Designing a minibinder against a Devosia murein L,D-transpeptidase

The binder covers a surface of this Devosia murein L,D-transpeptidase made mostly of loops, where aromatic side chains lie among charged ones. All structures and binding effects here come from computation, not from measurement in a laboratory.

Target: MAAMGSSPTEPMVIRVYKQSSELEVWKRTNTGDYALFKTYEICNWSGELGPKFREGDYQSPEGFYDVTPGLMNPKSSYWLSFNVGFPNKFDRAWGRTGTNLMIHGDCKSVGCYAVTDDQIKEIYALARESFTGGNRSFQVQLLPFRMTDANMAANASSPHAAFWANLKEGTDLFDRNRKPPDWDVCEKRYVFNRNDPRTNPLDPLGACPAASDDRV

Starting binder, 65 residues: MSNLSLEEQLKKLLDDIPKEKTKKEFEKWRYMVYVVLDANDASPEKWDEIDKIADKIMEESFKEQ

The two are predicted to dock like this:
Amino acid sequence: MAAMGSSPTEPMVIRVYKQSSELEVWKRTNTGDYALFKTYEICNWSGELGPKFREGDYQSPEGFYDVTPGLMNPKSSYWLSFNVGFPNKFDRAWGRTGTNLMIHGDCKSVGCYAVTDDQIKEIYALARESFTGGNRSFQVQLLPFRMTDANMAANASSPHAAFWANLKEGTDLFDRNRKPPDWDVCEKRYVFNRNDPRTNPLDPLGACPAASDDRV
Amino acid sequence: MSNLSLEEQLKKLLDDIPKEKTKKEFEKWRYMVYVVLDANDASPEKWDEIDKIADKIMEESFKEQ
Repeated sequence: MAAMGSSPTEPMVIRVYKQSSELEVWKRTNTGDYALFKTYEICNWSGELGPKFREGDYQSPEGFYDVTPGLMNPKSSYWLSFNVGFPNKFDRAWGRTGTNLMIHGDCKSVGCYAVTDDQIKEIYALARESFTGGNRSFQVQLLPFRMTDANMAANASSPHAAFWANLKEGTDLFDRNRKPPDWDVCEKRYVFNRNDPRTNPLDPLGACPAASDDRV
Repeated sequence: MSNLSLEEQLKKLLDDIPKEKTKKEFEKWRYMVYVVLDANDASPEKWDEIDKIADKIMEESFKEQ
């Protein structure tokens, strides 16, 4: 941690890629840029590339989520876990349903996103330490694959292509700026760095504000 | 895109439910049905109808697995 110019109490981001079964933890450094701390292997996730639609569809969700302290579960039957917060504002705008969508230990479980017991201990500790630094939440990006132009082109015929293009708007901002974008929902789509979602939340069904050139 | 109506698309998918498919193959089939419902902006009542069908098949075919 110190070698990358960060500390346990700095804010973090989790990035998940279904296709490669990877979970990345990113940490804010002393320059203000986030840097990759560690990559973990996901031993199990459910369903297909694509969003979760419905309770019982055995589908791991995709989207942008904020995990707060209240979503942490130290007494899970999967050893340790945290809920990702499905359904979020986007999921609810589309009428999607589901409960207990978690990142958890015990690779034997069929669930949301499973890692080993040793891995979840480390991830859970990183999350708790970030909260002790005064951070209200950490962002989790649940993605079908690395959102490269090549992967978008390879999947252009998917019924999910428009949804993935919308997710790519946010992942491109993270990749370019090395800072997680703020996200909100209007016109039933994600918008990034358009508002402060805590103080000036958007109507998820309403018109989106005009784009700003100050996005970096 | 198919020119078939929602009801015609659902009939094709429901007629193609394999009797001997694995649980994973059935879950994939279920997800494909949901993709069709979503693309056609299906009513909440249609979603509930499909859920009941899929839940019953899952319970009867894979309960002990």

The binder's second helix lies across target F53, while its third meets target R54. Edits always name binder residues. Each variant is made from, and compared with, the best design so far, called the incumbent.

What do Q9K, E27K and Y34Q do together? Q9, in the first helix, has no steady target contact. On the second, E27 rests against target Y58, and Y34 against target F53, R54 and D57.

Prediction: The variant ranks about level, and the incumbent stays. K9 and K27 make no lasting contact, and Q34 reaches only F53, suggesting some tolerance at 27 and 34.

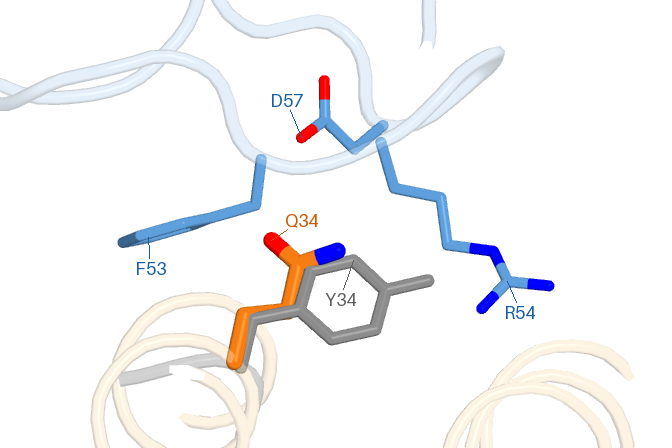
Y34Q beside target F53, R54 and D57, with the old side chain gray, the new one orange and target residues blue. Only one of the repeated predictions is pictured each time, with dashes for its possible hydrogen bonds; some don't hold up in repeat predictions, and the text doesn't count them.

How does pairing E27R with V35T fare? E27 touches target Y58, and V35, on the same helix, meets target F53 and P159.

Prediction: The pair is predicted to bind better and is carried forward. R27 keeps Y58, T35 adds target H160, and binder D38 now reaches target W94. Arginine can lie along an aromatic ring, and threonine offers valine's shape with a hydroxyl, so either may help.

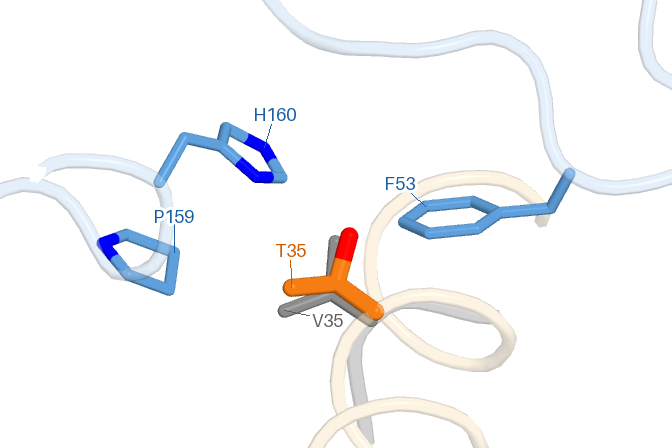
V35T with target F53, P159 and H160.

What follows from R27Q and T35L? R27 lies against target Y58, and T35 against target F53, P159 and H160.

Prediction: The edits are computed to be unfavorable. Q27 retains Y58, but L35 loses H160, and binder Y31 slips from target E48, G50 and P51. The larger leucine may shift the helix.

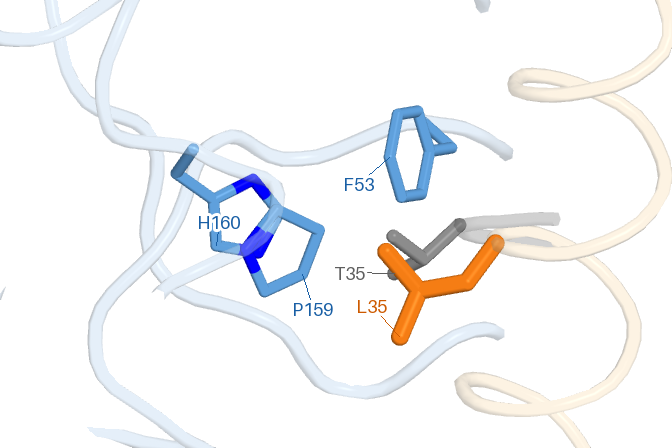
T35L with target F53, P159 and H160.

What about R30H, D38I and W47G? On the second helix, R30 grazes target G56, while D38 touches target F53 and W94 and forms a salt bridge with R96. On the third, W47 covers target F53 and R54.

Prediction: This variant ranks far worse, and no reliable binding position emerges. Losing a large ring and a charge pair together is a plausible cause, though no edit is isolated.

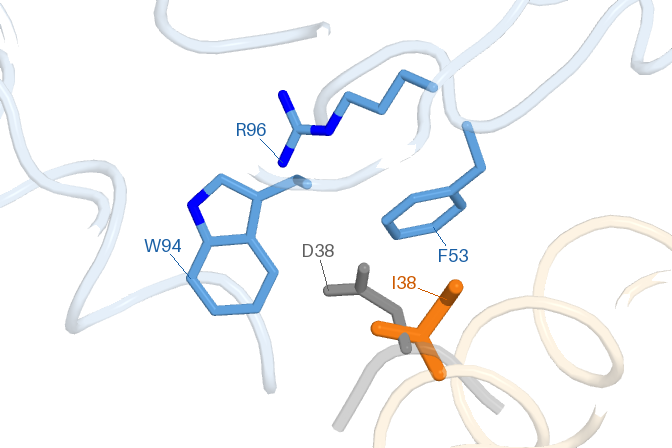
D38I with target F53, W94 and R96.

Do D16N, E25A and A39Q matter? D16 sits in a loop, E25 and A39 on the second helix, and none touches the target steadily.

Prediction: The trio is predicted to stabilize the complex and joins the incumbent. N16 and A25 remain out of contact, while Q39 leans on target P159 and hydrogen-bonds to its backbone. That added reach may explain the gain, though removing two negative charges could also contribute.

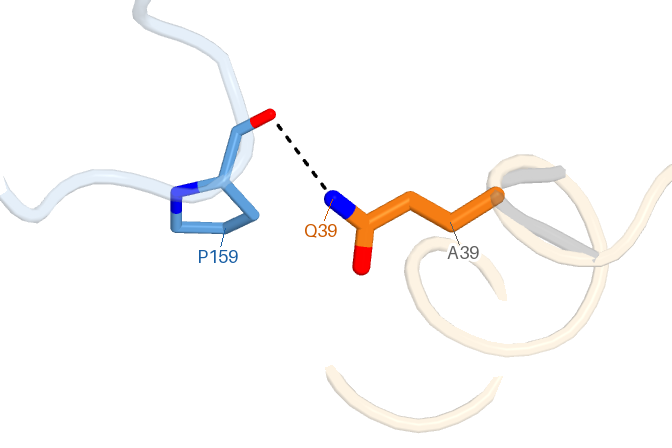
A39Q with target P159.

How does the design respond to R27D, Y31A and Y34L? R27 touches target Y58, and Y34 target F53, R54 and D57. Y31, midway along the second helix, nestles among target E48, G50, F53, Q59 and H160 and hydrogen-bonds to the backbone of P51.

Prediction: It is predicted to bind far worse, with no dependable placement. Stripping two rings probably hollows out the interface, and the charge reversal may add to the cost.

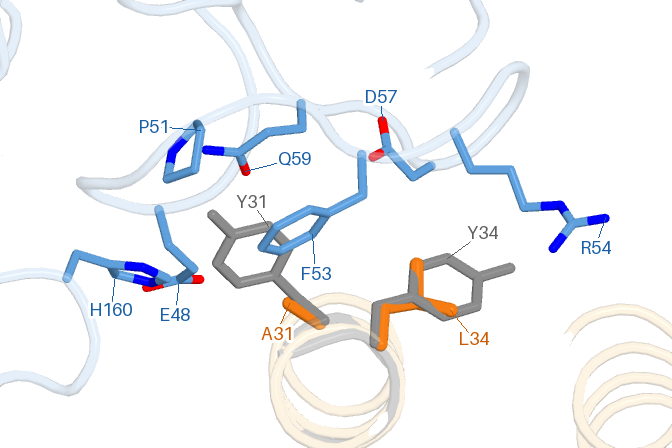
Y31A and Y34L, laid onto the earlier design's pose, with target E48, P51, F53, R54, D57, Q59 and H160.

What comes of D41E and D55K? D41, in the loop after the second helix, forms a salt bridge with target K188. D55, on the third helix, has no steady partner.

Prediction: The variant ranks better, and both edits are kept. E41 preserves the bridge, K55 stays out of contact, and binder R30 gains a hydrogen bond to the backbone of target G56. The longer acid may reach K188 more comfortably, but the edits' shares are unknown.

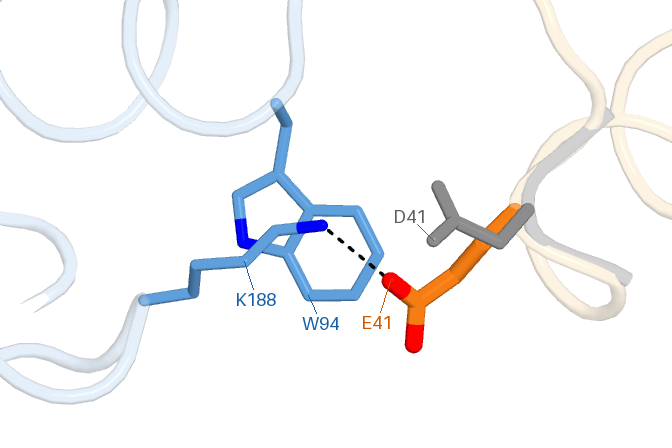
D41E with target W94 and K188.

What happens with Y31L and D48E? Y31 holds its niche around target F53 and its hydrogen bond to P51. D48, on the third helix, pairs with target R54.

Prediction: The edits are predicted to destabilize the complex. The salt bridge survives, but L31 touches just target E48, F53, D57 and Q59, and binder T35 leaves F53. Leucine lacks tyrosine's broad ring and hydroxyl, the likelier source of the loss.

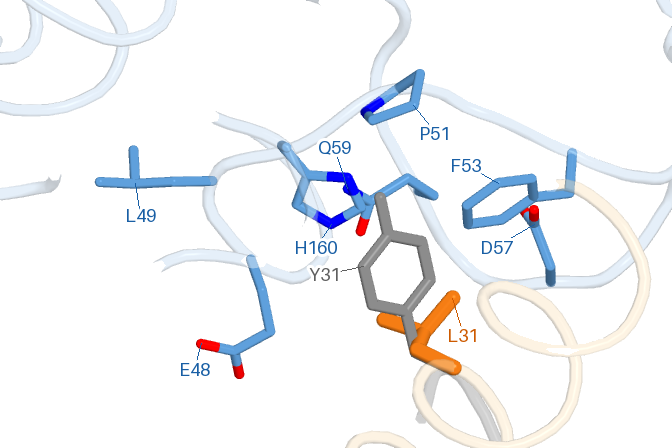
Y31L with target E48, L49, P51, F53, D57, Q59 and H160.

Where do R30Y and Q39M lead? R30 and Q39 hydrogen-bond to the target backbone at G56 and P159, respectively.

Prediction: They lead to a design that ranks worse. Y30 finds no steady partner, M39 merely rests on P159, and binder D51 stops packing against target R54. The missing backbone hydrogen bonds probably matter.

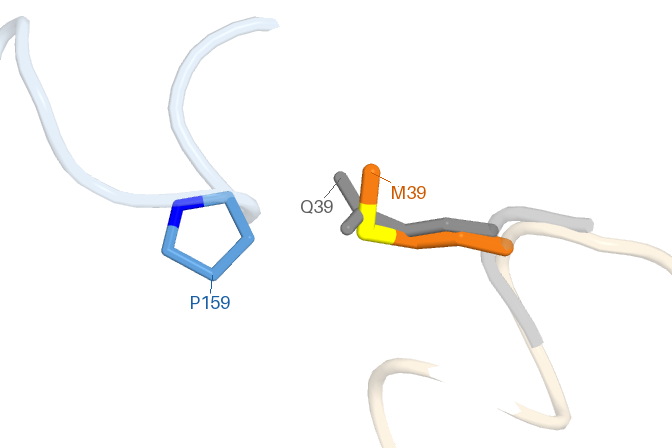
Q39M with target P159.

What is the effect of R27K, D48E and D51E? R27 touches target Y58, while D48 and D51, both on the third helix, form salt bridges with target R54.

Prediction: Computed binding is about the same, so the incumbent stands. Only E51 keeps its partner. Elsewhere, binder R30, D38 and W47 lose target G56, W94 and F53, respectively. The contacts do not explain why this costs so little.

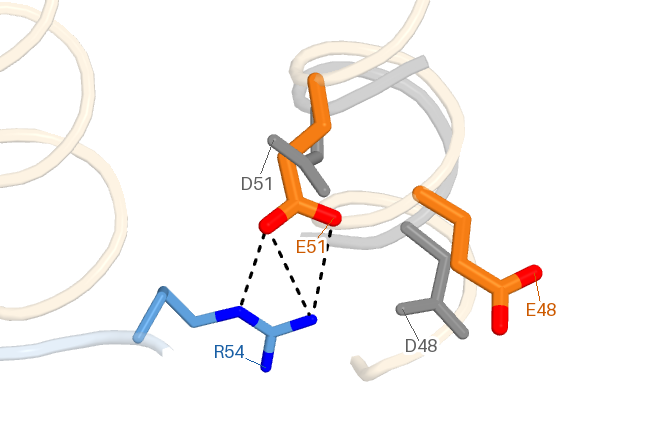
D51E and D48E with target R54.

How do R27T and T35S compare with the incumbent? R27 meets target Y58, and T35 spans target F53, P159 and H160.

Prediction: The variant is predicted to bind worse. T27 still touches Y58 and binder E41 gains target W94, but S35 keeps only F53. Without threonine's methyl group, serine may underfill the space.

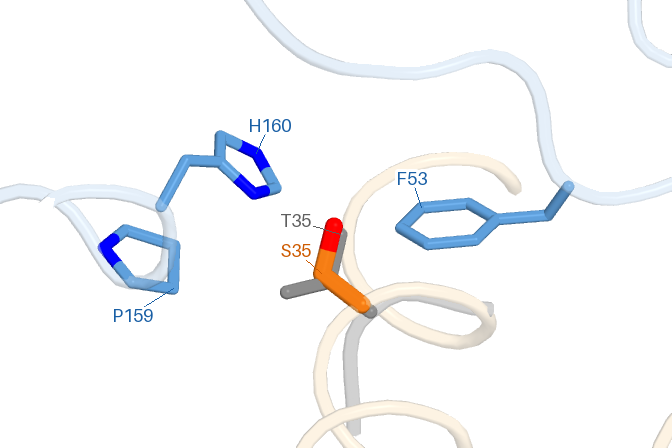
T35S with target F53, P159 and H160.

What do K28R and T35P bring? K28, on the second helix, lies against target E48, and T35 against target F53, P159 and H160.

Prediction: The combination is computed to be unfavorable. R28 adds a salt bridge with target E48 and P35 keeps threonine's partners, so contacts do not account for it. Proline, lacking a backbone NH, may strain the helix.

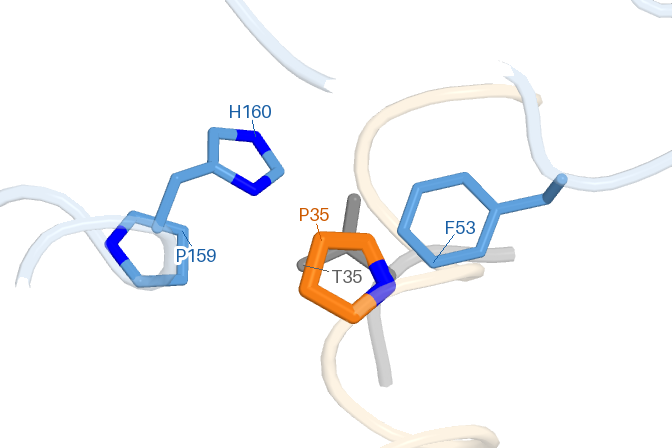
T35P with target F53, P159 and H160.

How do Y34F, W47Y and D48E play out? Y34 and W47 both touch target F53 and R54, Y34 also meets D57, and D48 pairs with R54.

Prediction: The variant ranks worse. F34 keeps only D57, Y47 only R54, and binder residues 48 and 51 both lose R54. Even these conservative edits appear to loosen the hold around F53 and R54.

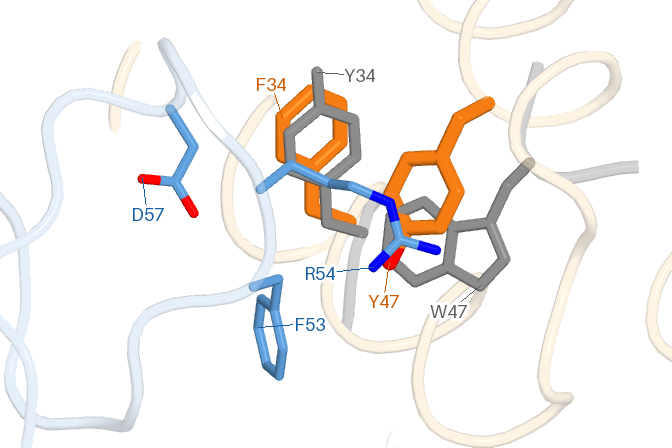
Y34F and W47Y with target F53, R54 and D57.

What results from Y31I and Y34W? Both tyrosines border target F53, with Y31 bonded to the P51 backbone and Y34 extending to R54 and D57.

Prediction: The pair is predicted to destabilize the complex greatly, leaving its arrangement uncertain. Isoleucine cannot supply that hydrogen bond, and tryptophan may crowd its neighbors.

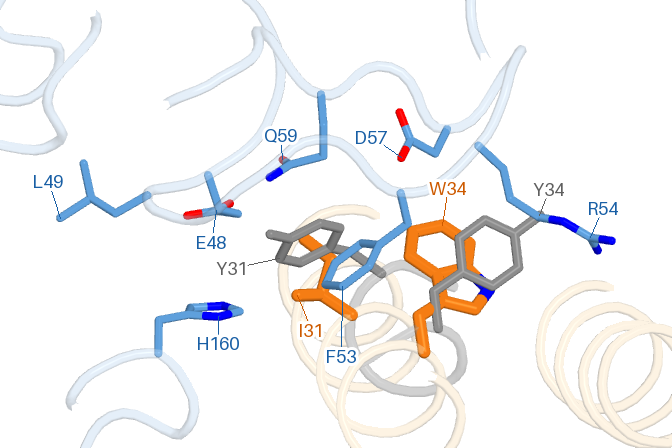
Y31I and Y34W with target E48, L49, F53, R54, D57, Q59 and H160.

What about Y34H with D38M? Y34 touches target F53, R54 and D57, while D38 touches target F53 and W94 and pairs with R96.

Prediction: The ranking barely moves, and the incumbent remains. H34 keeps F53 and R54, and M38 keeps both aromatic partners without the salt bridge. Binder Q39 loses its hydrogen bond, and T35 and D51 lose some packing. Methionine's nonpolar surface may compensate.

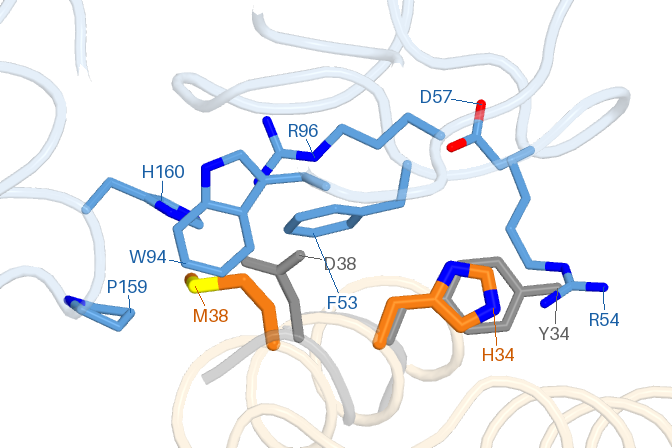
D38M and Y34H with target F53, R54, D57, W94, R96, P159 and H160.

The best design overall carries D16N, E25A, E27R, V35T, A39Q, D41E and D55K. It is predicted to bind far better than the start, with a confidently modelled interface.

Final binder: MSNLSLEEQLKKLLDNIPKEKTKKAFRKWRYMVYTVLDQNEASPEKWDEIDKIAKKIMEESFKEQ

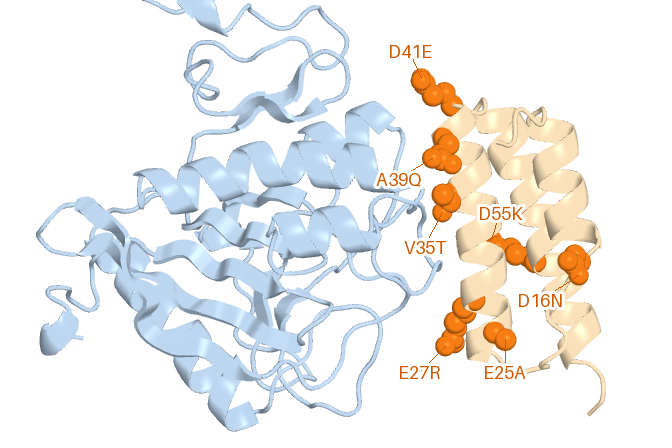
The final complex, with the target pale blue, the binder pale orange and side chains that differ from the start as orange spheres.

Because edits came in groups, lessons about single positions are inferences. The predictions favor surrounding target F53 with tyrosine at binder position 31, a compact threonine at 35 and tryptophan at 47. Every variant replacing one of these ranks worse. Around that center they favor hydrogen-bond donors at 30 and 39 for the target backbone, an acid at 41 for target K188, and aspartates at 48 and 51 for target R54.

Positions 27, 34 and 38 look more flexible: the best design has arginine, tyrosine and aspartate, but variants with lysine at 27, glutamine or histidine at 34, or methionine at 38 hold level. The predictions argue against aliphatic residues at 31, against leucine, serine or proline at 35, and against removing the large rings beside F53.